# Side-chain choices for a minibinder against guanylate kinase

The binder covers a surface of guanylate kinase, from the Terrabacteria group, that includes a glycine-rich phosphate-binding loop, the helix that follows it, and neighboring segments rich in arginine. The binder itself has 67 residues arranged in two helices.

Target sequence: MRKGNLFVLSGPSGAGKGTLVARLLSVMPHLWLSVSATTRNPRPGERDGVSYYFFDKEQFQHAIDHDEMLEWASYAGNFYGTPRASVEEKRSRGIDVLLEIEVQGALQIKKKCPDAHLIFVETPSLSVLEARLRARNTEDEEAICKRLAQAELELSLKKEYNYVLVNDDLDTALHQLVDYITSSSH

Starting binder sequence: QSPLARFYDARDATYDAFEETVKVGLRELQAEGSQEGAEQLIDAAFEIDEAMDREFDRIEDALIRAQ

All structures here are computational predictions, and each effect is calculated at the modelled interface rather than measured. Every mutant is compared with the baseline, the best design up to that point.

Mutant 1. What happens when the starting binder takes E20F+Q67K, in its first helix and at its C-terminus? Result: The pair is strongly disfavored by the calculation. In the baseline, binder E20 forms salt bridges with target R40 and R43 and a hydrogen bond with Y52, while binder Q67 hydrogen-bonds to target D140. The mutant cannot be placed reliably on the target, so its contacts are unknown. Losing an acid beside the arginines is a plausible cause, but the substitutions are not separated here.

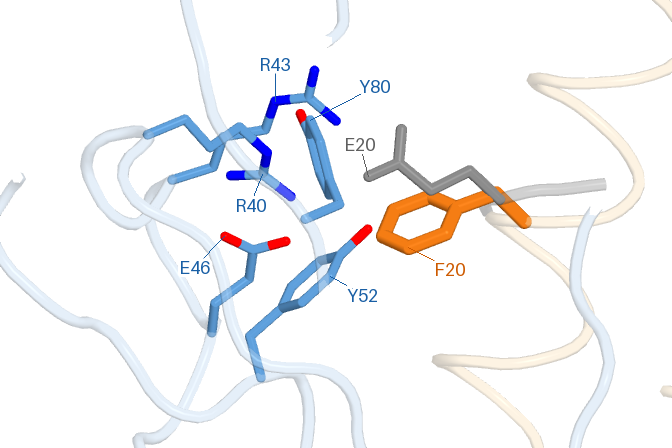
E20F beside target R40, R43 and Y52, with the old side chain gray, the new one orange and target residues blue. Dashes in these pictures mark polar contacts in a single prediction; a bond that most other predictions lack is treated as absent in the text.

Mutant 2. How does A38I, in the binder's second helix, fare? Result: It is predicted to boost binding greatly and becomes the baseline. Alanine has no consistent partner, whereas the larger isoleucine rests against target S26, and binder Q35 gains a hydrogen bond to the S26 backbone. Better packing here appears to outweigh the loss of binder A31's contact with target V50 and binder D61's salt bridge with target R132.

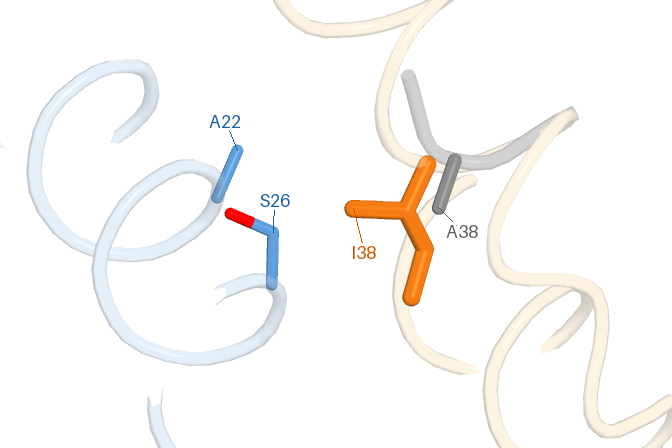
A38I with target A22 and S26.

Mutant 3. What does Y15T do in the first helix? Result: A large drop in binding is predicted, and tyrosine stays. Its ring lies against target S13 and G14 in the glycine-rich loop, which threonine hardly reaches. Binder E19 also stops packing against target K17. A broad ring probably covers this stretch of backbone in a way that a short, branched side chain cannot.

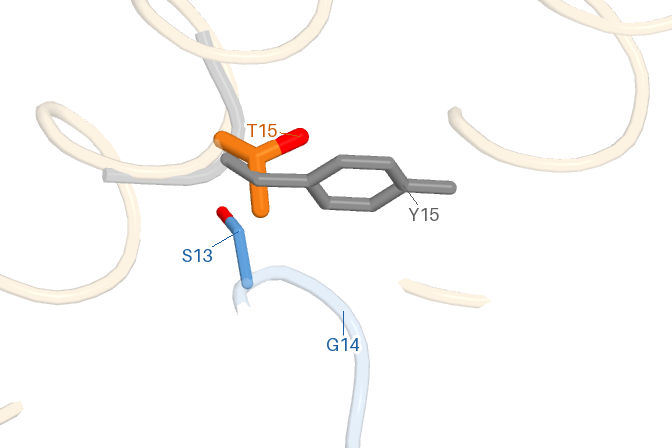
Y15T with target S13 and G14.

Mutant 4. Does shortening the binder's terminal side chain with Q67N matter? Result: Predicted binding is essentially unchanged, so the baseline stands. Glutamine hydrogen-bonds to target T138, D140 and the E139 backbone, while asparagine only grazes E139 and D140. Binder E60 gains a salt bridge with target R132. That gain may compensate, or bonds at an exposed chain end may be worth little.

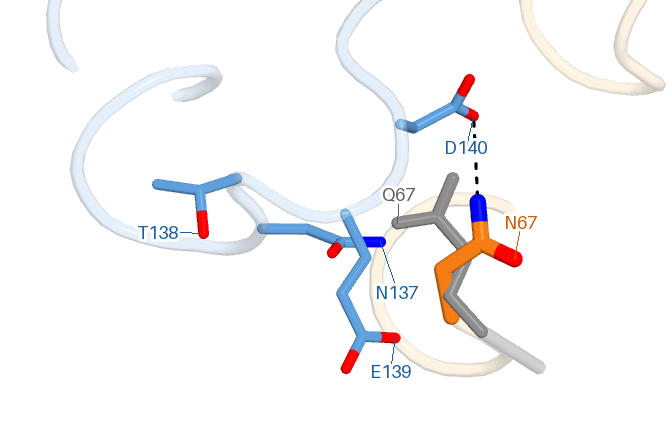
Q67N near target T138, E139 and D140.

Mutant 5. What follows from A5L, near the start of the first helix? Result: The calculation has no real preference, and alanine is retained. Leucine keeps the contact with target A143 and extends to R147, while binder E60 engages target R132. However, binder S2 loses its hydrogen bonds to target D140 and E142, and binder D9 loses its salt bridge with target K146. The changes seem to balance.

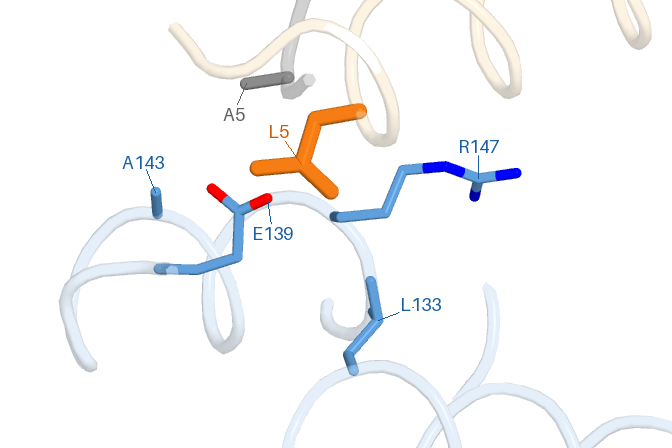
A5L with target A143 and R147.

Mutant 6. How does the second helix respond to I38M+E60R? Result: The combination is predicted to diminish binding and is dropped. Methionine still meets target S26, but arginine at binder position 60 gives up glutamate's packing and salt bridge with target R136 and finds no lasting partner. A positive charge near target arginines is a likely liability, although the more flexible methionine could also contribute.

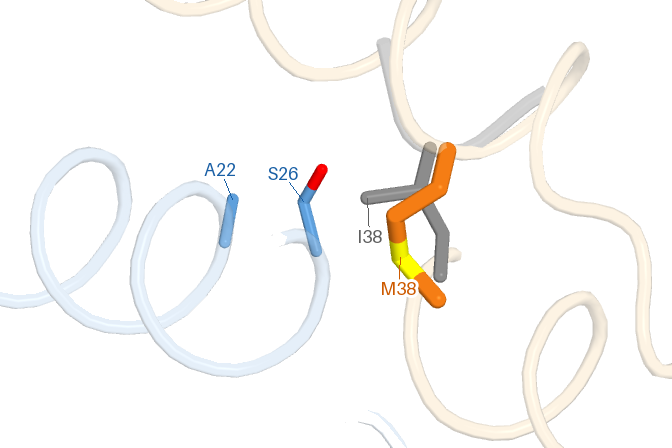
I38M with target A22 and S26.

Mutant 7. What is the effect of the charge reversal E20R in the first helix? Result: It is disfavored by the calculation, so glutamate remains. The salt bridges with target R40 and R43 and the hydrogen bond to Y52 disappear, leaving arginine only brushing target Y52 and Y75. This single substitution suggests that the basic patch needs an acidic partner, which also fits mutant 1.

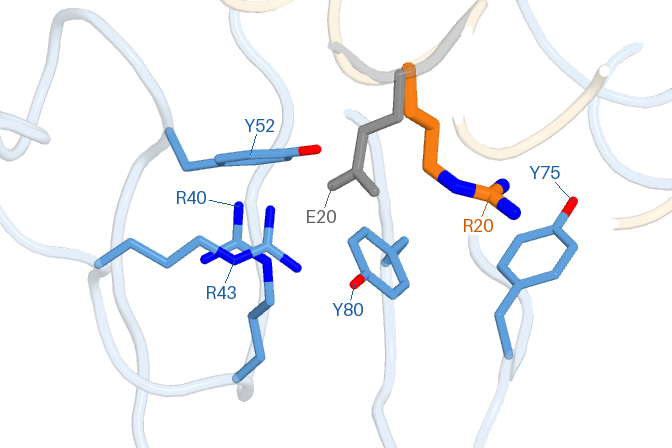
E20R among target R40, R43, Y52 and Y75.

Mutant 8. What comes of D16S, one helical turn earlier? Result: Predicted binding diminishes, and aspartate is kept. It hydrogen-bonds to target S13, which the shorter serine scarcely contacts. Binder D12 also loses its packing on that residue, and binder E19 trades packing against target K17 for a hydrogen bond to the G14 backbone. Aspartate may therefore help seat this part of the helix on the loop.

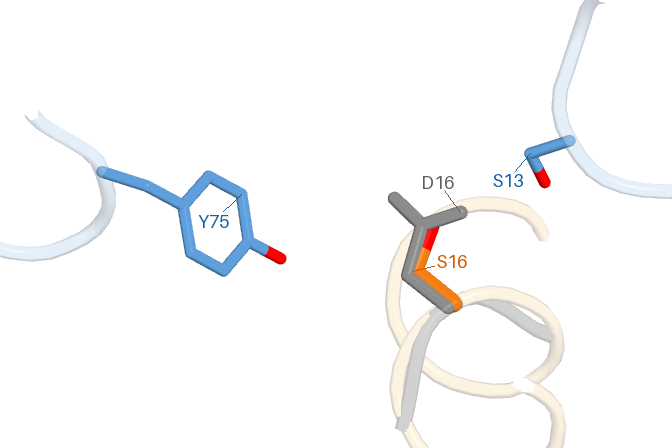
D16S with target S13 and Y75.

Mutant 9. How does S2K+L26Y, in the N-terminal loop and first helix, compare? Result: The calculation disfavors it, and neither substitution is adopted. Binder L26 fits a hydrophobic patch of target V21, A22, L25 and L33, of which tyrosine retains only A22 and L25. At binder position 2, lysine replaces hydrogen bonds to target D140 and E142 with a bond to the E139 backbone and packing against D140. The bulky ring may fit poorly, but its effect cannot be separated from the lysine's.

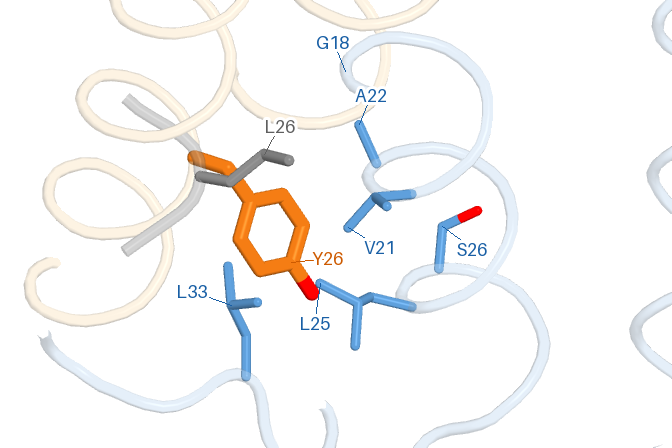
L26Y with target V21, A22, L25 and L33.

Mutant 10. What happens with R27S, late in the first helix? Result: Binding is predicted to stay about level, leaving the baseline in place. Arginine hydrogen-bonds to target S36 and the backbones of S34 and S51, and lies against V35, whereas serine makes only glancing contact. New interactions may compensate: binder E19 with target G18, binder K23 with target S36, and binder E28 with target S51. A well-connected residue is not necessarily indispensable.

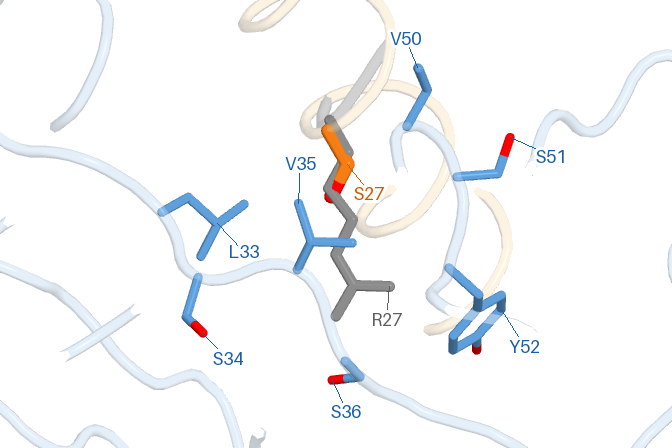
R27S near target S34, V35, S36 and S51.

Mutant 11. How does D12Y affect the first helix's fit? Result: It is predicted to diminish binding and is set aside. Aspartate touches target S13 and forms a salt bridge with R147. Tyrosine contacts both and hydrogen-bonds to R147, but carries no charge, and binder S2 loses its backbone bond to target E142. Either the missing charge or the added bulk could be responsible.

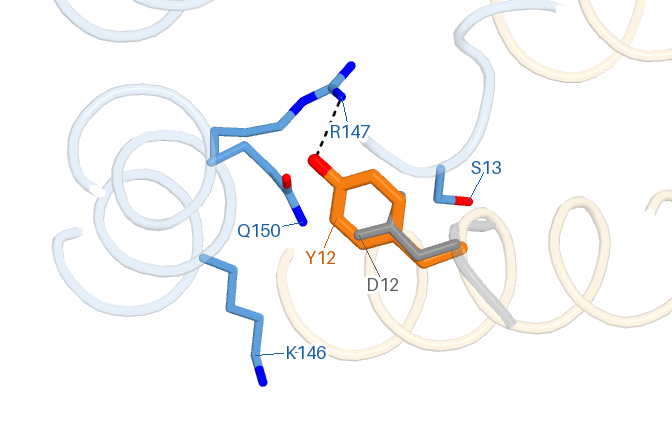
D12Y with target S13 and R147.

Mutant 12. What does Q35M do at the start of the second helix? Result: The calculation is indifferent, and glutamine stays. Methionine preserves the packing against target S26 but lacks the amide that bonds to its backbone. The salt bridge between binder D12 and target R147 also disappears, so neither polar contact seems decisive.

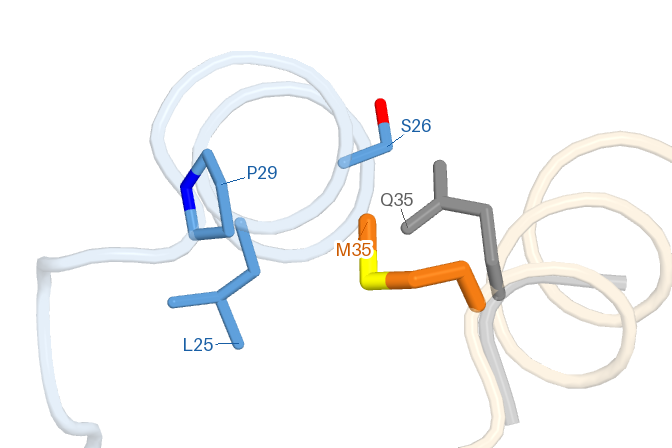
Q35M with target L25, S26 and P29.

Mutant 13. Does adding an acid to the first helix with A5D change anything? Result: No appreciable shift in binding is predicted, and the baseline holds. Aspartate still touches target A143 and adds a salt bridge with K146. Binder D9 and E60 gain bridges to target R147 and R132, respectively, while contacts loosen at both ends of the binder. Together with A5L, this suggests a tolerant position.

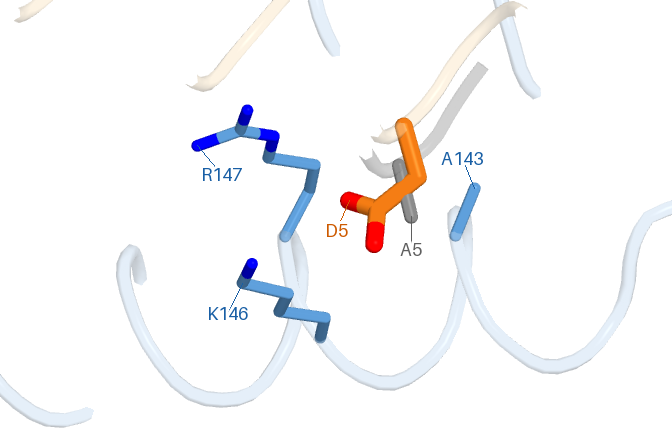
A5D with target A143, K146 and R147.

Mutant 14. How does D12Q+V24R, both in the first helix, turn out? Result: It is predicted to diminish binding sharply and is not carried forward. Glutamine hydrogen-bonds to target S13 but cannot form the salt bridge with R147. Arginine exchanges valine's packing against target Y52 for a salt bridge with target E46, and binder E20 loses its bridge to target R43. Disturbance around binder E20 may add to the loss of the acid at position 12, though neither substitution is tested alone.

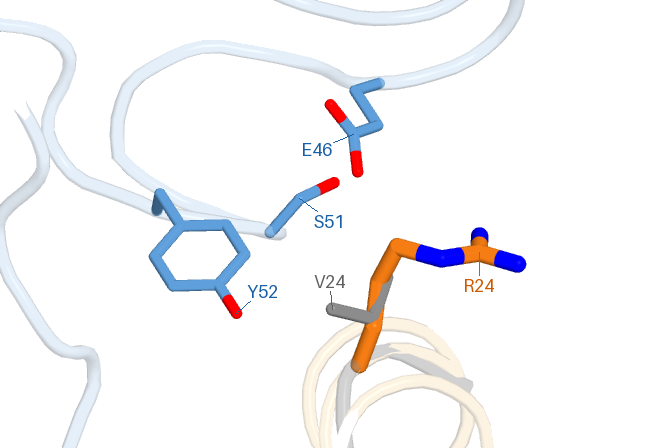
V24R with target E46, S51 and Y52.

Mutant 15. What about E19D+F46Q, one substitution in each helix? Result: The pair is favored by the calculation and joins A38I in the baseline. Aspartate keeps the salt bridge with target K17 and adds a hydrogen bond to the G18 backbone, chemistry suited to a phosphate-binding loop. Glutamine settles against target T19 and L170, where phenylalanine only skimmed T19. Binder D49 also bonds to target T19, and binder E60 and D61 pair with target R132. Either substitution, or both, could account for the gain.

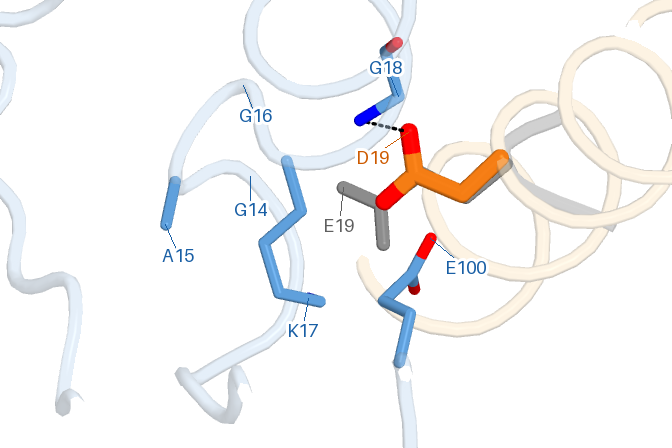
E19D with target K17, G18 and E100.

Mutant 16. What is the effect of trimming a second-helix side chain with I42A? Result: It is predicted to boost binding and is adopted. Alanine contacts target A22 and R23 just as isoleucine does, so its own partners do not explain the gain. Elsewhere, binder D19 packs against target G18 and is no longer close to the like-charged E100. Binder K23 forms a salt bridge with that glutamate, and binder Q35 bonds to the backbone of target L25. The smaller side chain may let the helices settle more favorably.

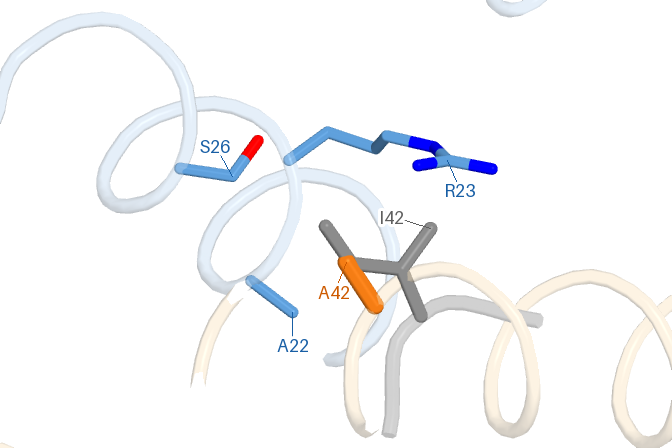
I42A with target A22, R23 and S26.

The best design overall carries E19D+A38I+I42A+F46Q. It is strongly favored over the start by the calculation, and its interface is modelled with confidence.

Final binder sequence: QSPLARFYDARDATYDAFDETVKVGLRELQAEGSQEGIEQLADAAQEIDEAMDREFDRIEDALIRAQ

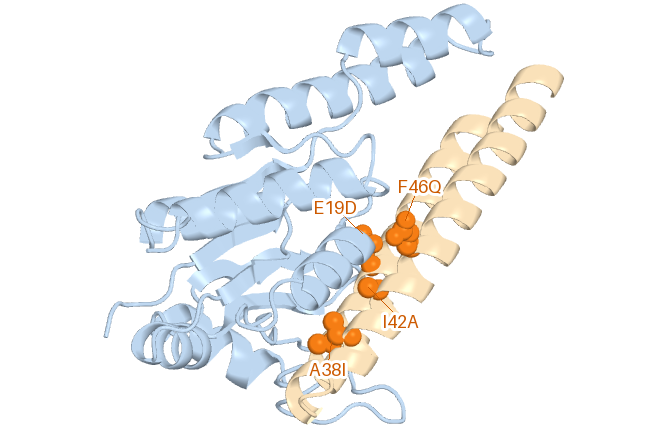
The final complex, with the target pale blue, the binder pale orange and the side chains of E19D+A38I+I42A+F46Q as orange spheres.

The predictions favor a first helix that presents acids to the target's glycine-rich loop and basic residues: binder D12 and D16 at target S13, binder D19 at target K17, and binder E20 at target R40 and R43. They also favor an aromatic ring at binder position 15, over target S13 and G14. Aliphatic side chains at binder positions 24 and 26 appear to suit target Y52 and the patch around L25, although that evidence comes from paired substitutions.

On the second helix, the predictions favor isoleucine at 38 against target S26 and a small residue at 42 against target A22 and R23. Glutamine at 46 is supported only together with D19, and an acid at 60 probably suits target R132 and R136. Binder positions 5, 27, 35 and 67 tolerate the replacements tried. The changes to avoid, by these calculations, are removing the acids at 12, 16 or 20 and shrinking the side chain at 15, and, less certainly, placing arginine at 24 or 60 or a bulky ring at 26.